# Shaping a nanobody against a phage tail assembly chaperone

A tryptophan near the C-terminus is the landmark of this site, a large aromatic side chain among mostly aliphatic neighbours. The target is a tail assembly chaperone, or possibly one domain of it, from an unclassified member of the Caudoviricetes, and the binder is a 120-residue nanobody.

Target: MKRKLWVLFIMNEADAEPIPVVIRPFTRFEMRRMEQHVKLLEGVGVPARFDPVREEVVDSWTAIA

Starting nanobody: QVQLQESGGGLVQAGGSLRLSCAASGSSGTLLGMGWYRQAPGKQRELVAHSNSFGQTAYADSVKGRFTISRDNAKNTVYLQMNSLKPEDTAVYYCNALYEYSPADLGNYWGQGTQVTVSS

The two are predicted to dock like this:
Amino acid sequence: MKRKLWVLFIMNEADAEPIPVVIRPFTRFEMRRMEQHVKLLEGVGVPARFDPVREEVVDSWTAIA
Amino acid sequence: QVQLQESGGGLVQAGGSLRLSCAASGSSGTLLGMGWYRQAPGKQRELVAHSNSFGQTAYADSVKGRFTISRDNAKNTVYLQMNSLKPEDTAVYYCNALYEYSPADLGNYWGQGTQVTVSS
């Protein structure tokens, strides 16, 4: 059974594929703080998103070809 | 307090190459990734390239195939190799570093910028 991990992505507005920068479980308190950071990053020109991702998808990212 | 120092900018003719460097000093917490942004006069700052701690890279469409980001983790240094430069690449290039100091406590740091000017 695969679990979900929470991921902070840095997004490139000229590129449809975001890049992950933080991957781990988060508590509900930490999730709220991360959403605040997403807004702050966007405000300084660093588009960001904080979303859940299935573990098997994360594994494909970290298993460098 | 993290400090970022860019170097390697300058004036170059179209079709030429430059290599930017950015060294991070004074750090606390975990480095999440480093990247390069640029800002031309009258335009918004845009992401050029990013290298995360997993060995993945991302590029703006306008620079794909011409620019390559790389890192030397032992030196906390990120590089941007810029080839086949065009006048539209003219901008101030900023180094960026993102850290996590404690769970869900992020620090976002910028260098002072280095000018890149591409003449035709």

All structures here are models, and every effect on binding is predicted by scoring them rather than measured. Numbering runs sequentially along each chain, not by an antibody scheme. Each round mutates the template, the best design so far, and is judged against it.

Initially, the nanobody's CDR2 lies against the target's strand residues Ile19 to Ile23, while CDR3 reaches the helix carrying Arg33 and His37.

## The loops on the strand and helix

The first round, E100D, is inferior by the score. The nanobody's Glu100, in CDR3, forms a salt bridge with target Arg24, whereas the aspartate variant cannot be docked with confidence. The charge is unchanged, so losing one methylene of reach is a plausible cause.

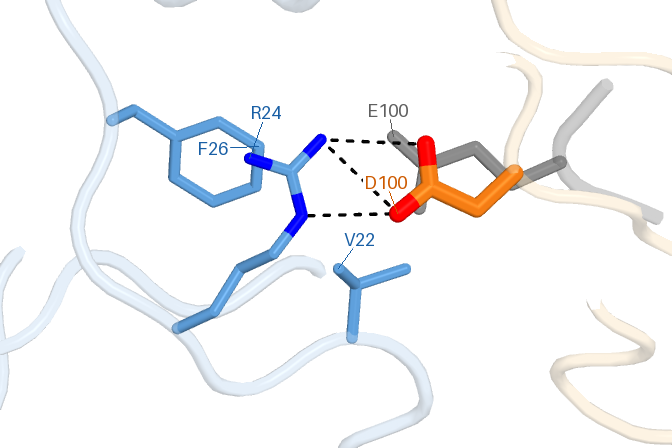
E100D near target Val22, Arg24 and Phe26, with the old side chain gray, the new one orange and target residues blue. Throughout, dashed lines are the polar contacts of just the one model drawn; the discussion ignores those that don't recur across predictions.

Y59K with L106Y also scores as inferior. In the template, the backbone of CDR2's Tyr59 hydrogen-bonds to target Asn12, and CDR3's Leu106 rests on target Met34 and His37. The variant has no reliable placement, so the new charge and the bulkier ring cannot be judged separately.

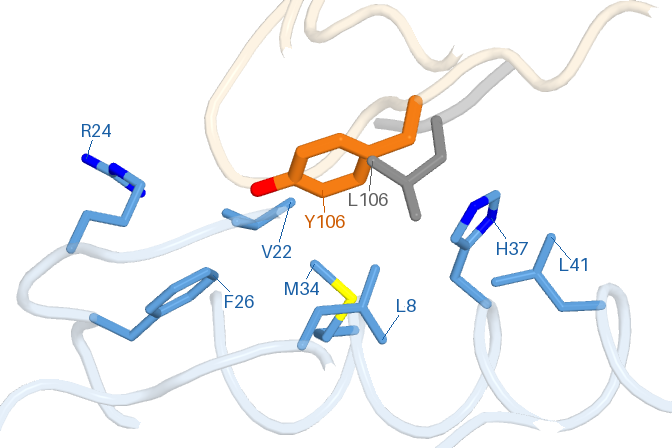
L106Y among target Leu8, Val22, Met34, His37 and Leu41.

Combining L32P, F54Y and T57W gives an inferior score. Leu32 in CDR1 covers target Val21 and Val22, while in CDR2 Phe54 meets target Ile23 and Thr62 and Thr57 grazes target Ile19. No convincing complex emerges. Proline's backbone constraint, tyrosine's hydroxyl or tryptophan's bulk could each be responsible.

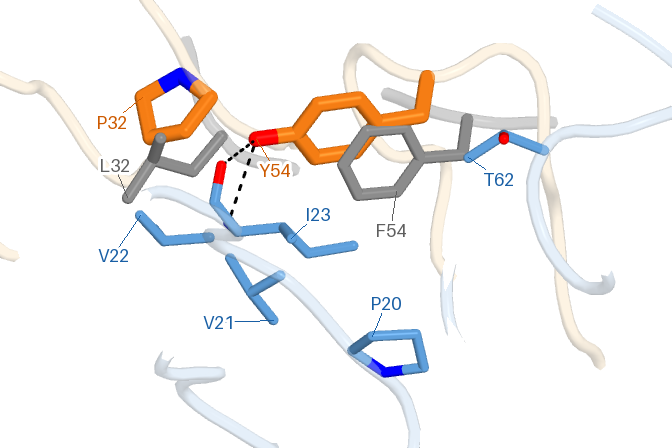
F54Y and L32P beside target Pro20, Val21, Val22, Ile23 and Thr62.

H50F, Q56L and Y59F, all in CDR2, are together superior by the score and become the template. Phe50 keeps histidine's contacts with target Ile19 and Val21 and adds Ile10. Leu56 trades glutamine's contact with target Ile19 for Trp61 while staying on Pro20, and the nanobody's Phe54 now reaches Trp61 too. Phe59 loses the hydrogen bond to target Asn12. Nonpolar side chains seem to suit this greasy surface, though no single mutation can claim the gain.

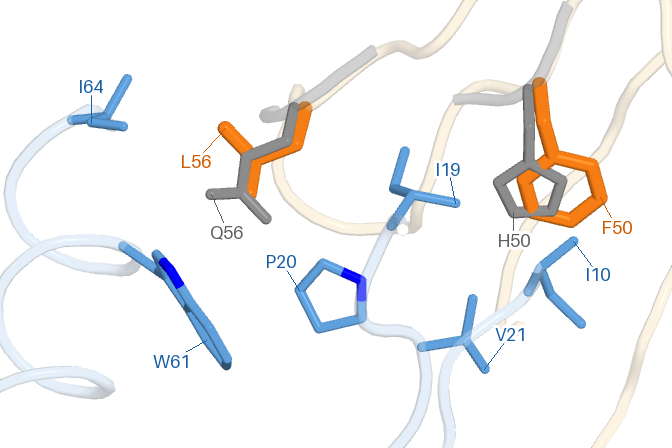
Q56L and H50F against target Ile10, Ile19, Pro20, Val21 and Trp61.

The next round, N52L, F54I and L106E, scores as far inferior, with no trustworthy model of the complex. The nanobody's Asn52 hydrogen-bonds to the backbone of target Pro20, which a leucine side chain cannot do. The variant also removes the ring from target Ile23 and Trp61 and puts a charge where Leu106 meets target Met34 and His37. Any of these could be costly.

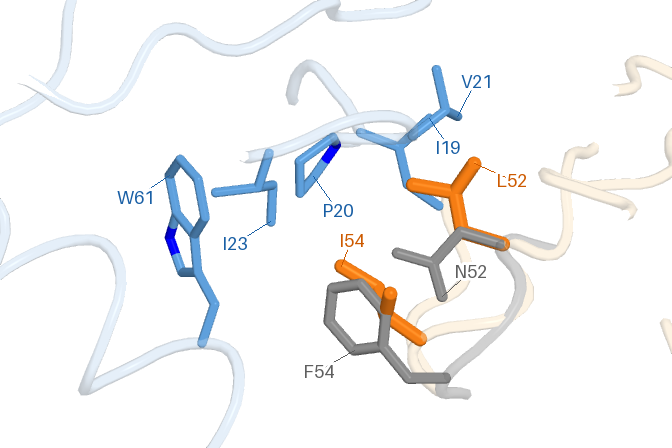
F54I and N52L, laid onto the earlier design's pose, near target Ile19, Pro20, Ile23 and Trp61.

Exchanging ring and branched chain through F50L and L56F is inferior by the score. Leu50 holds target Ile10 and Ile19 but lets go of Val21, and Phe56 finds the same partners as leucine. Elsewhere, the nanobody's Tyr37, Phe54 and Leu98 lose target Val46, Trp61 and Val21, respectively. Composition is unchanged, so where each shape sits appears to matter.

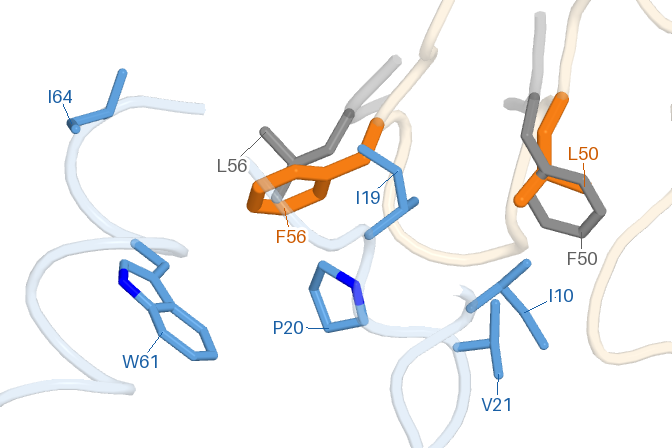
L56F and F50L beside target Ile10, Ile19, Pro20, Val21 and Trp61.

A58G with A104D earns a superior score, and both are carried forward. At the CDR3 tip, Asp104 gives up alanine's contacts with target Glu30, Met34 and His37 but forms a salt bridge with Arg33. The neighbouring Pro103 gains target Arg24 and Arg33, plus a backbone hydrogen bond to His37. In CDR2, Gly58 only brushes target Ile19, and a few hydrophobic contacts lapse elsewhere. The charge pair is an attractive explanation, but it is not isolated.

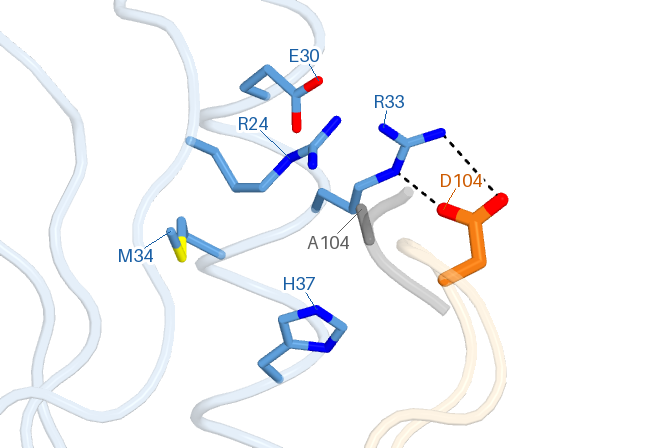
A104D near target Arg24, Glu30, Arg33, Met34 and His37.

F54Y paired with L106V is far inferior by the score. The nanobody's Phe54 now nestles among target Ile23, Trp61, Thr62 and Ala65, and Leu106 leans on target His37. The variant yields no dependable docking. A hydroxyl may be hard to accommodate at the first site, or valine too short at the second.

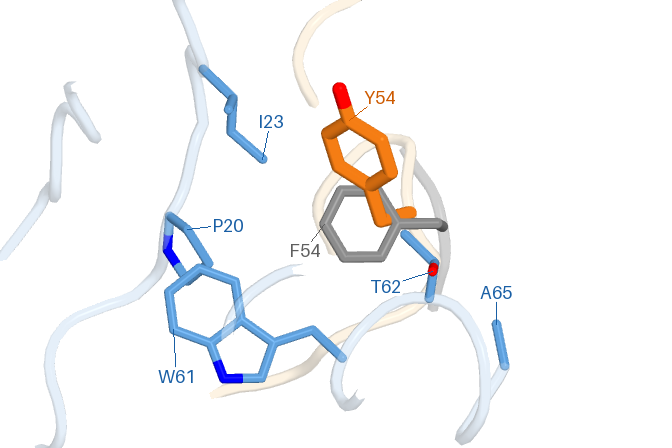
F54Y among target Pro20, Ile23, Trp61, Thr62 and Ala65.

## The CDR3 base and the hydrophobic strands

N108A alone proves superior by the score and joins the template. The nanobody's Asn108 presses on target Val44, whereas alanine only skims Leu41, Val44 and Val46. Added contact does not explain the gain. More likely, it helps to remove a polar amide from a nonpolar patch.

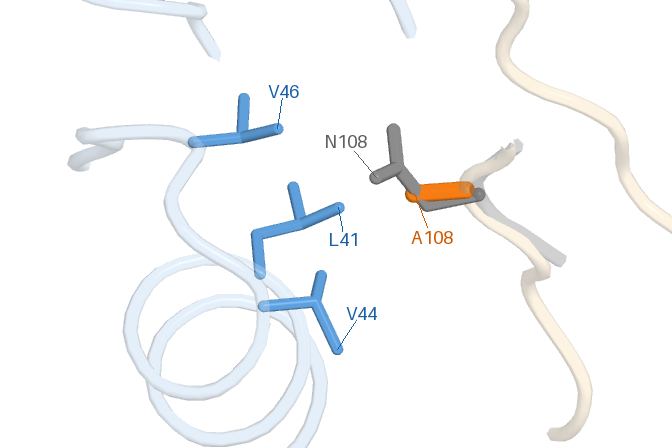
N108A facing target Leu41, Val44 and Val46.

With F50S and L106S, the score is far inferior. Small polar side chains replace the ring on target Ile10 and Ile19 and the leucine on target His37, and no credible binding mode remains. Stripping nonpolar bulk from both loops probably removes too much support.

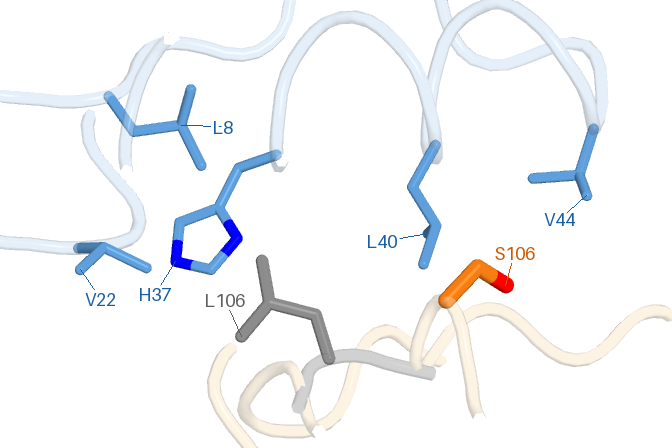
L106S, laid onto the earlier design's pose, near target Leu8, Val22, His37 and Leu40.

L56Y with N96G comes out inferior by the score. Tyr56 adds target Ile19 to leucine's partners, Pro20 and Trp61. At the start of CDR3, Asn96 grazes target Val46, while glycine makes no lasting contact. The nanobody's framework Trp110 also loses its hydrogen bond to the backbone of target Val44, perhaps because the loop base shifts.

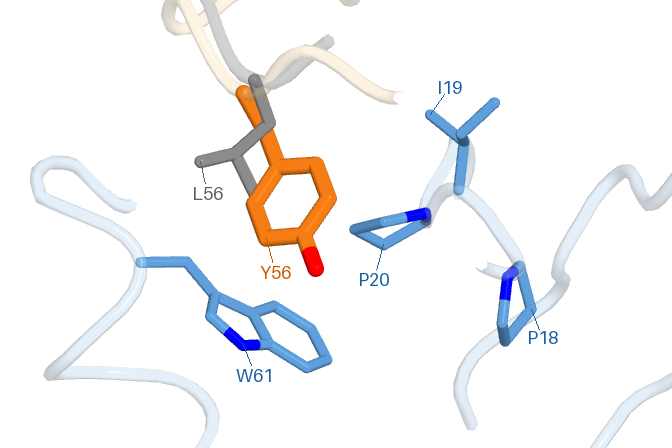
L56Y beside target Pro18, Ile19, Pro20 and Trp61.

T57V and N96Y likewise give an inferior score. Val57, like threonine, hardly engages the target. Tyr96 settles onto target Val46, and the nanobody's Phe50 and Phe59 gain contacts with target Met11 and Glu17, respectively. Yet the Trp110 hydrogen bond again disappears, suggesting that it may be worth more than the extra packing.

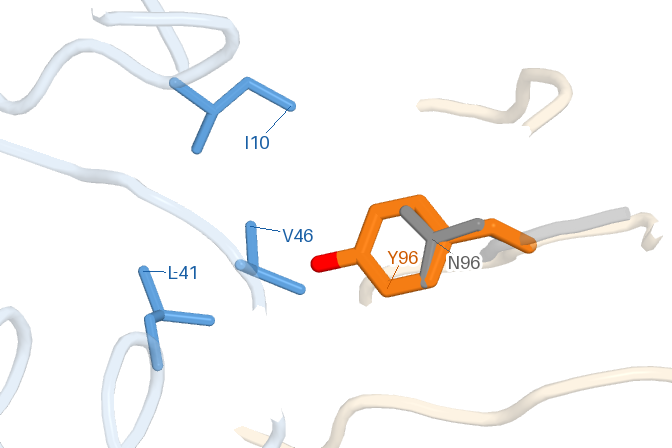
N96Y near target Ile10, Leu41 and Val46.

The trio L56V, G58R and D104Q is inferior by the score. Val56 retains target Pro20 and Trp61, and Arg58 reaches across target Ile19 to form a salt bridge with Glu17. Gln104 still touches target Arg33 but cannot pair with its charge. The new salt bridge may be a poor exchange for the old, although the smaller valine could contribute.

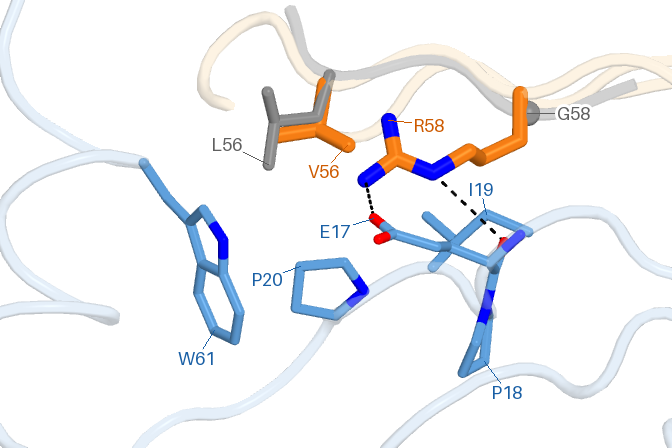
L56V and G58R beside target Glu17, Ile19, Pro20 and Trp61.

On its own, F50N scores as inferior. Asparagine scarcely reaches target Ile10 and Ile19, which phenylalanine covers, and the nanobody's Phe54 slips off target Trp61. Small gains in CDR3 do not compensate. This isolated change argues for a large, hydrophobic side chain at position 50.

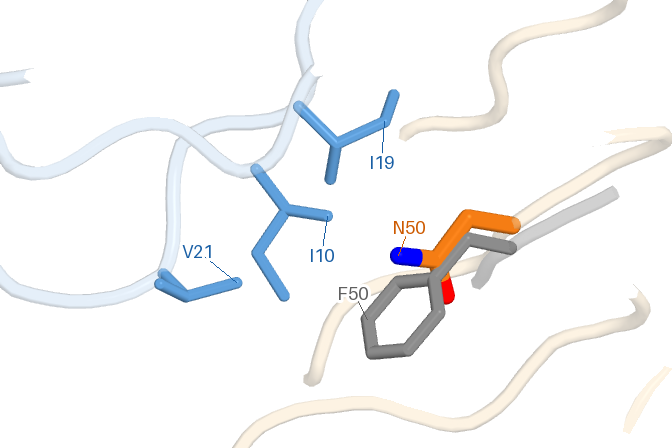
F50N facing target Ile10, Ile19 and Val21.

G58L, F59Y and D104G together are far inferior by the score. Leu58 fills out against target Asn12, Glu17 and Ile19, while position 59 stays peripheral. Gly104 makes a backbone hydrogen bond to target His37 but loses the Arg33 salt bridge, and the nanobody's Pro103 loses both those partners. Either a loosened CDR3 tip or crowding at 58 could outweigh the added packing.

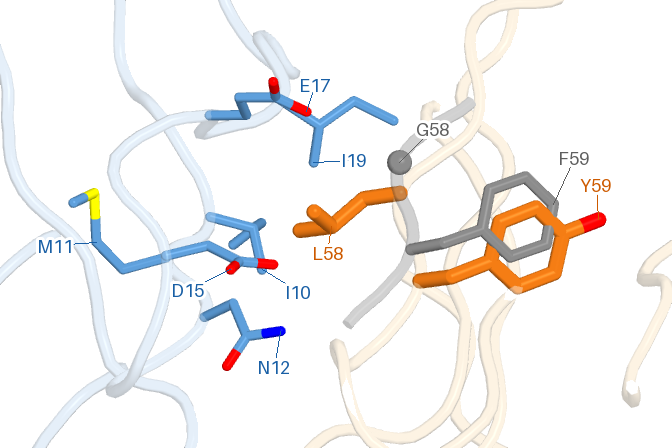
G58L and F59Y near target Asn12, Asp15, Glu17 and Ile19.

## Side-chain shape at the main contacts

An inferior score follows F50L, F54V and E100L. Leu50 keeps target Ile10 and Ile19, but Val54 holds only target Ala65 in place of Ile23, Trp61 and Thr62. Glu100, by now just brushing target Val22, becomes a leucine without steady contact. The missing ring at 54 is the most visible loss, though not a proven cause.

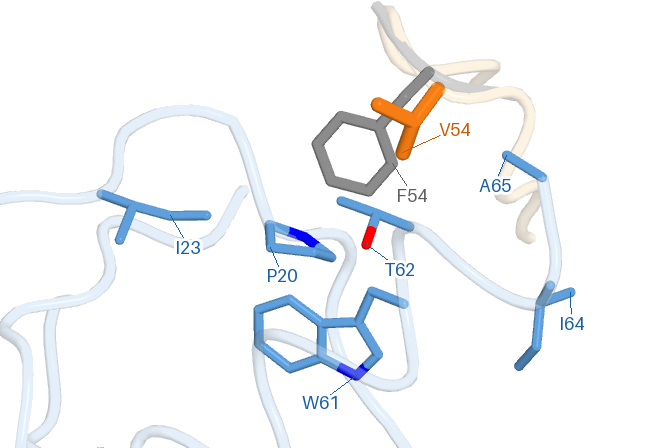
F54V among target Ile23, Trp61, Thr62 and Ala65.

F50Y is about level by the score, so the template stands. Tyrosine covers target Ile10 and Ile19 just as phenylalanine does. The ring appears to do the work, with the hydroxyl merely tolerated.

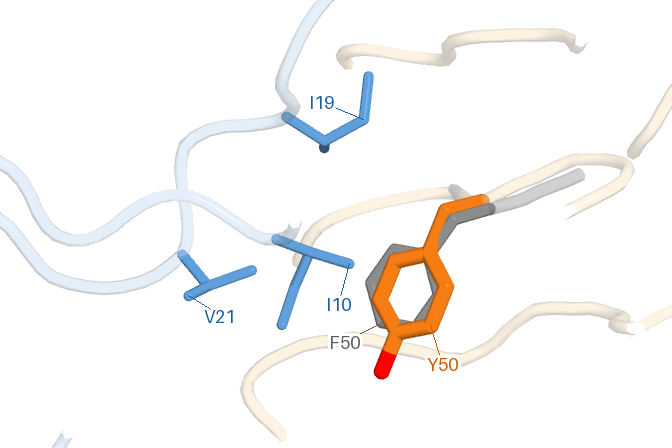
F50Y against target Ile10, Ile19 and Val21.

L106I leaves the score essentially unchanged and is not adopted. Isoleucine keeps leucine's contact with target His37 and adds Leu41. An aliphatic side chain of this size seems sufficient, whichever way it branches.

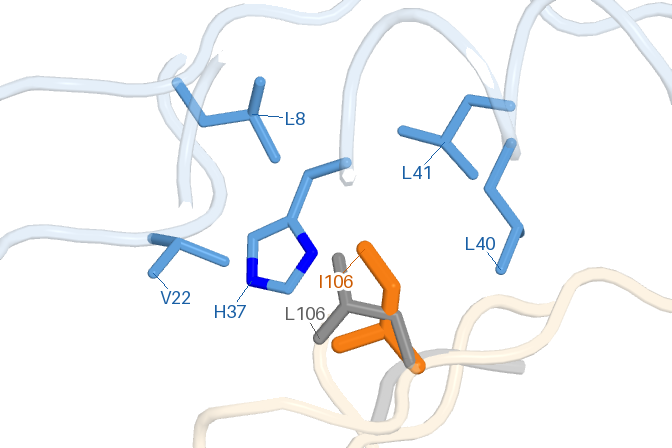
L106I near target Leu8, Val22, His37, Leu40 and Leu41.

L56R, P103M and A108L are jointly inferior by the score. Arg56 keeps target Pro20 and Trp61 and adds a salt bridge to Glu17. Met103 exchanges proline's packing on target Arg33 and hydrogen bond to His37 for a backbone hydrogen bond to Arg33. Leu108 sits more fully on target Val46 than alanine does, but the nanobody's Trp110 loses its bond to target Val44. Disturbing both the tip and base of CDR3 may offset the new contacts.

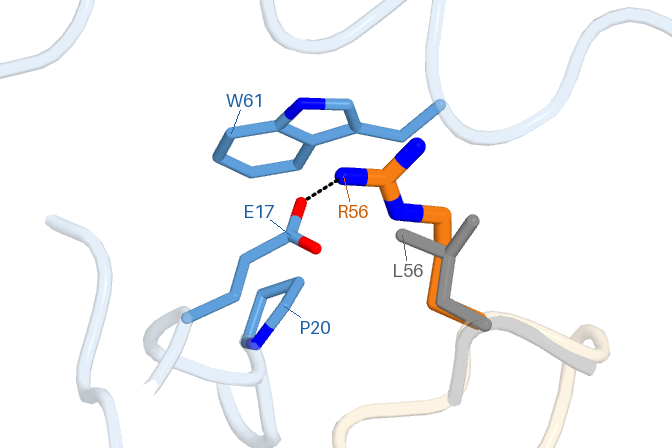
L56R beside target Glu17, Pro20 and Trp61.

## The assembled interface

The best design is the template reached with N108A, carrying H50F, Q56L, A58G, Y59F, A104D and N108A. It is far superior to the start by the score, and its modelled interface is moderately confident.

Final nanobody: QVQLQESGGGLVQAGGSLRLSCAASGSSGTLLGMGWYRQAPGKQRELVAFSNSFGLTGFADSVKGRFTISRDNAKNTVYLQMNSLKPEDTAVYYCNALYEYSPDDLGAYWGQGTQVTVSS

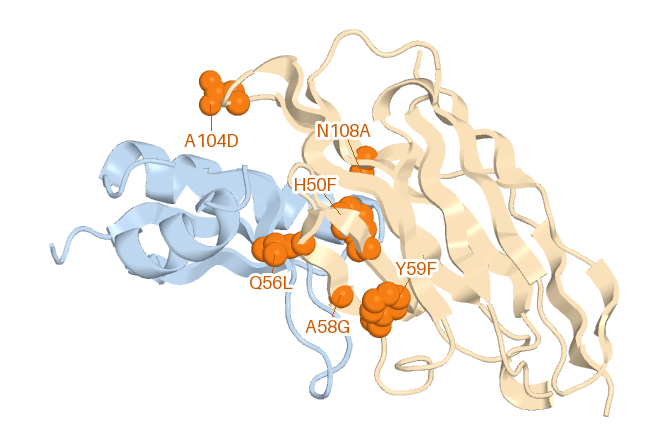
The whole final complex, with the target pale blue, the nanobody pale orange and side chains that differ from the start as orange spheres.

On the target's strands, the predictions favor hydrophobic cover from CDR2: phenylalanine or tyrosine at 50 over Ile10 and Ile19, and Phe54 and Leu56 around Trp61. The nanobody's Asn52 supplies a hydrogen bond to the backbone of target Pro20. The preferences at 52, 54 and 56 rest only on combined mutations.

Along the helical side, they favor Pro103 and an acidic residue at 104 against target Arg33, leucine or isoleucine at 106 against target His37, and alanine at 108 beside the nonpolar Val44 patch. The nanobody's Trp110 should keep its hydrogen bond there, since every variant that loses it scores as inferior.

The predictions discourage small polar residues at 50, shortening Glu100 while it pairs with target Arg24, and combinations that replace Phe54 or put a smaller, charged or aromatic residue at 106. Extra bulk or salt bridges to target Glu17 bring no net predicted gain in designs that also give up established CDR3 contacts.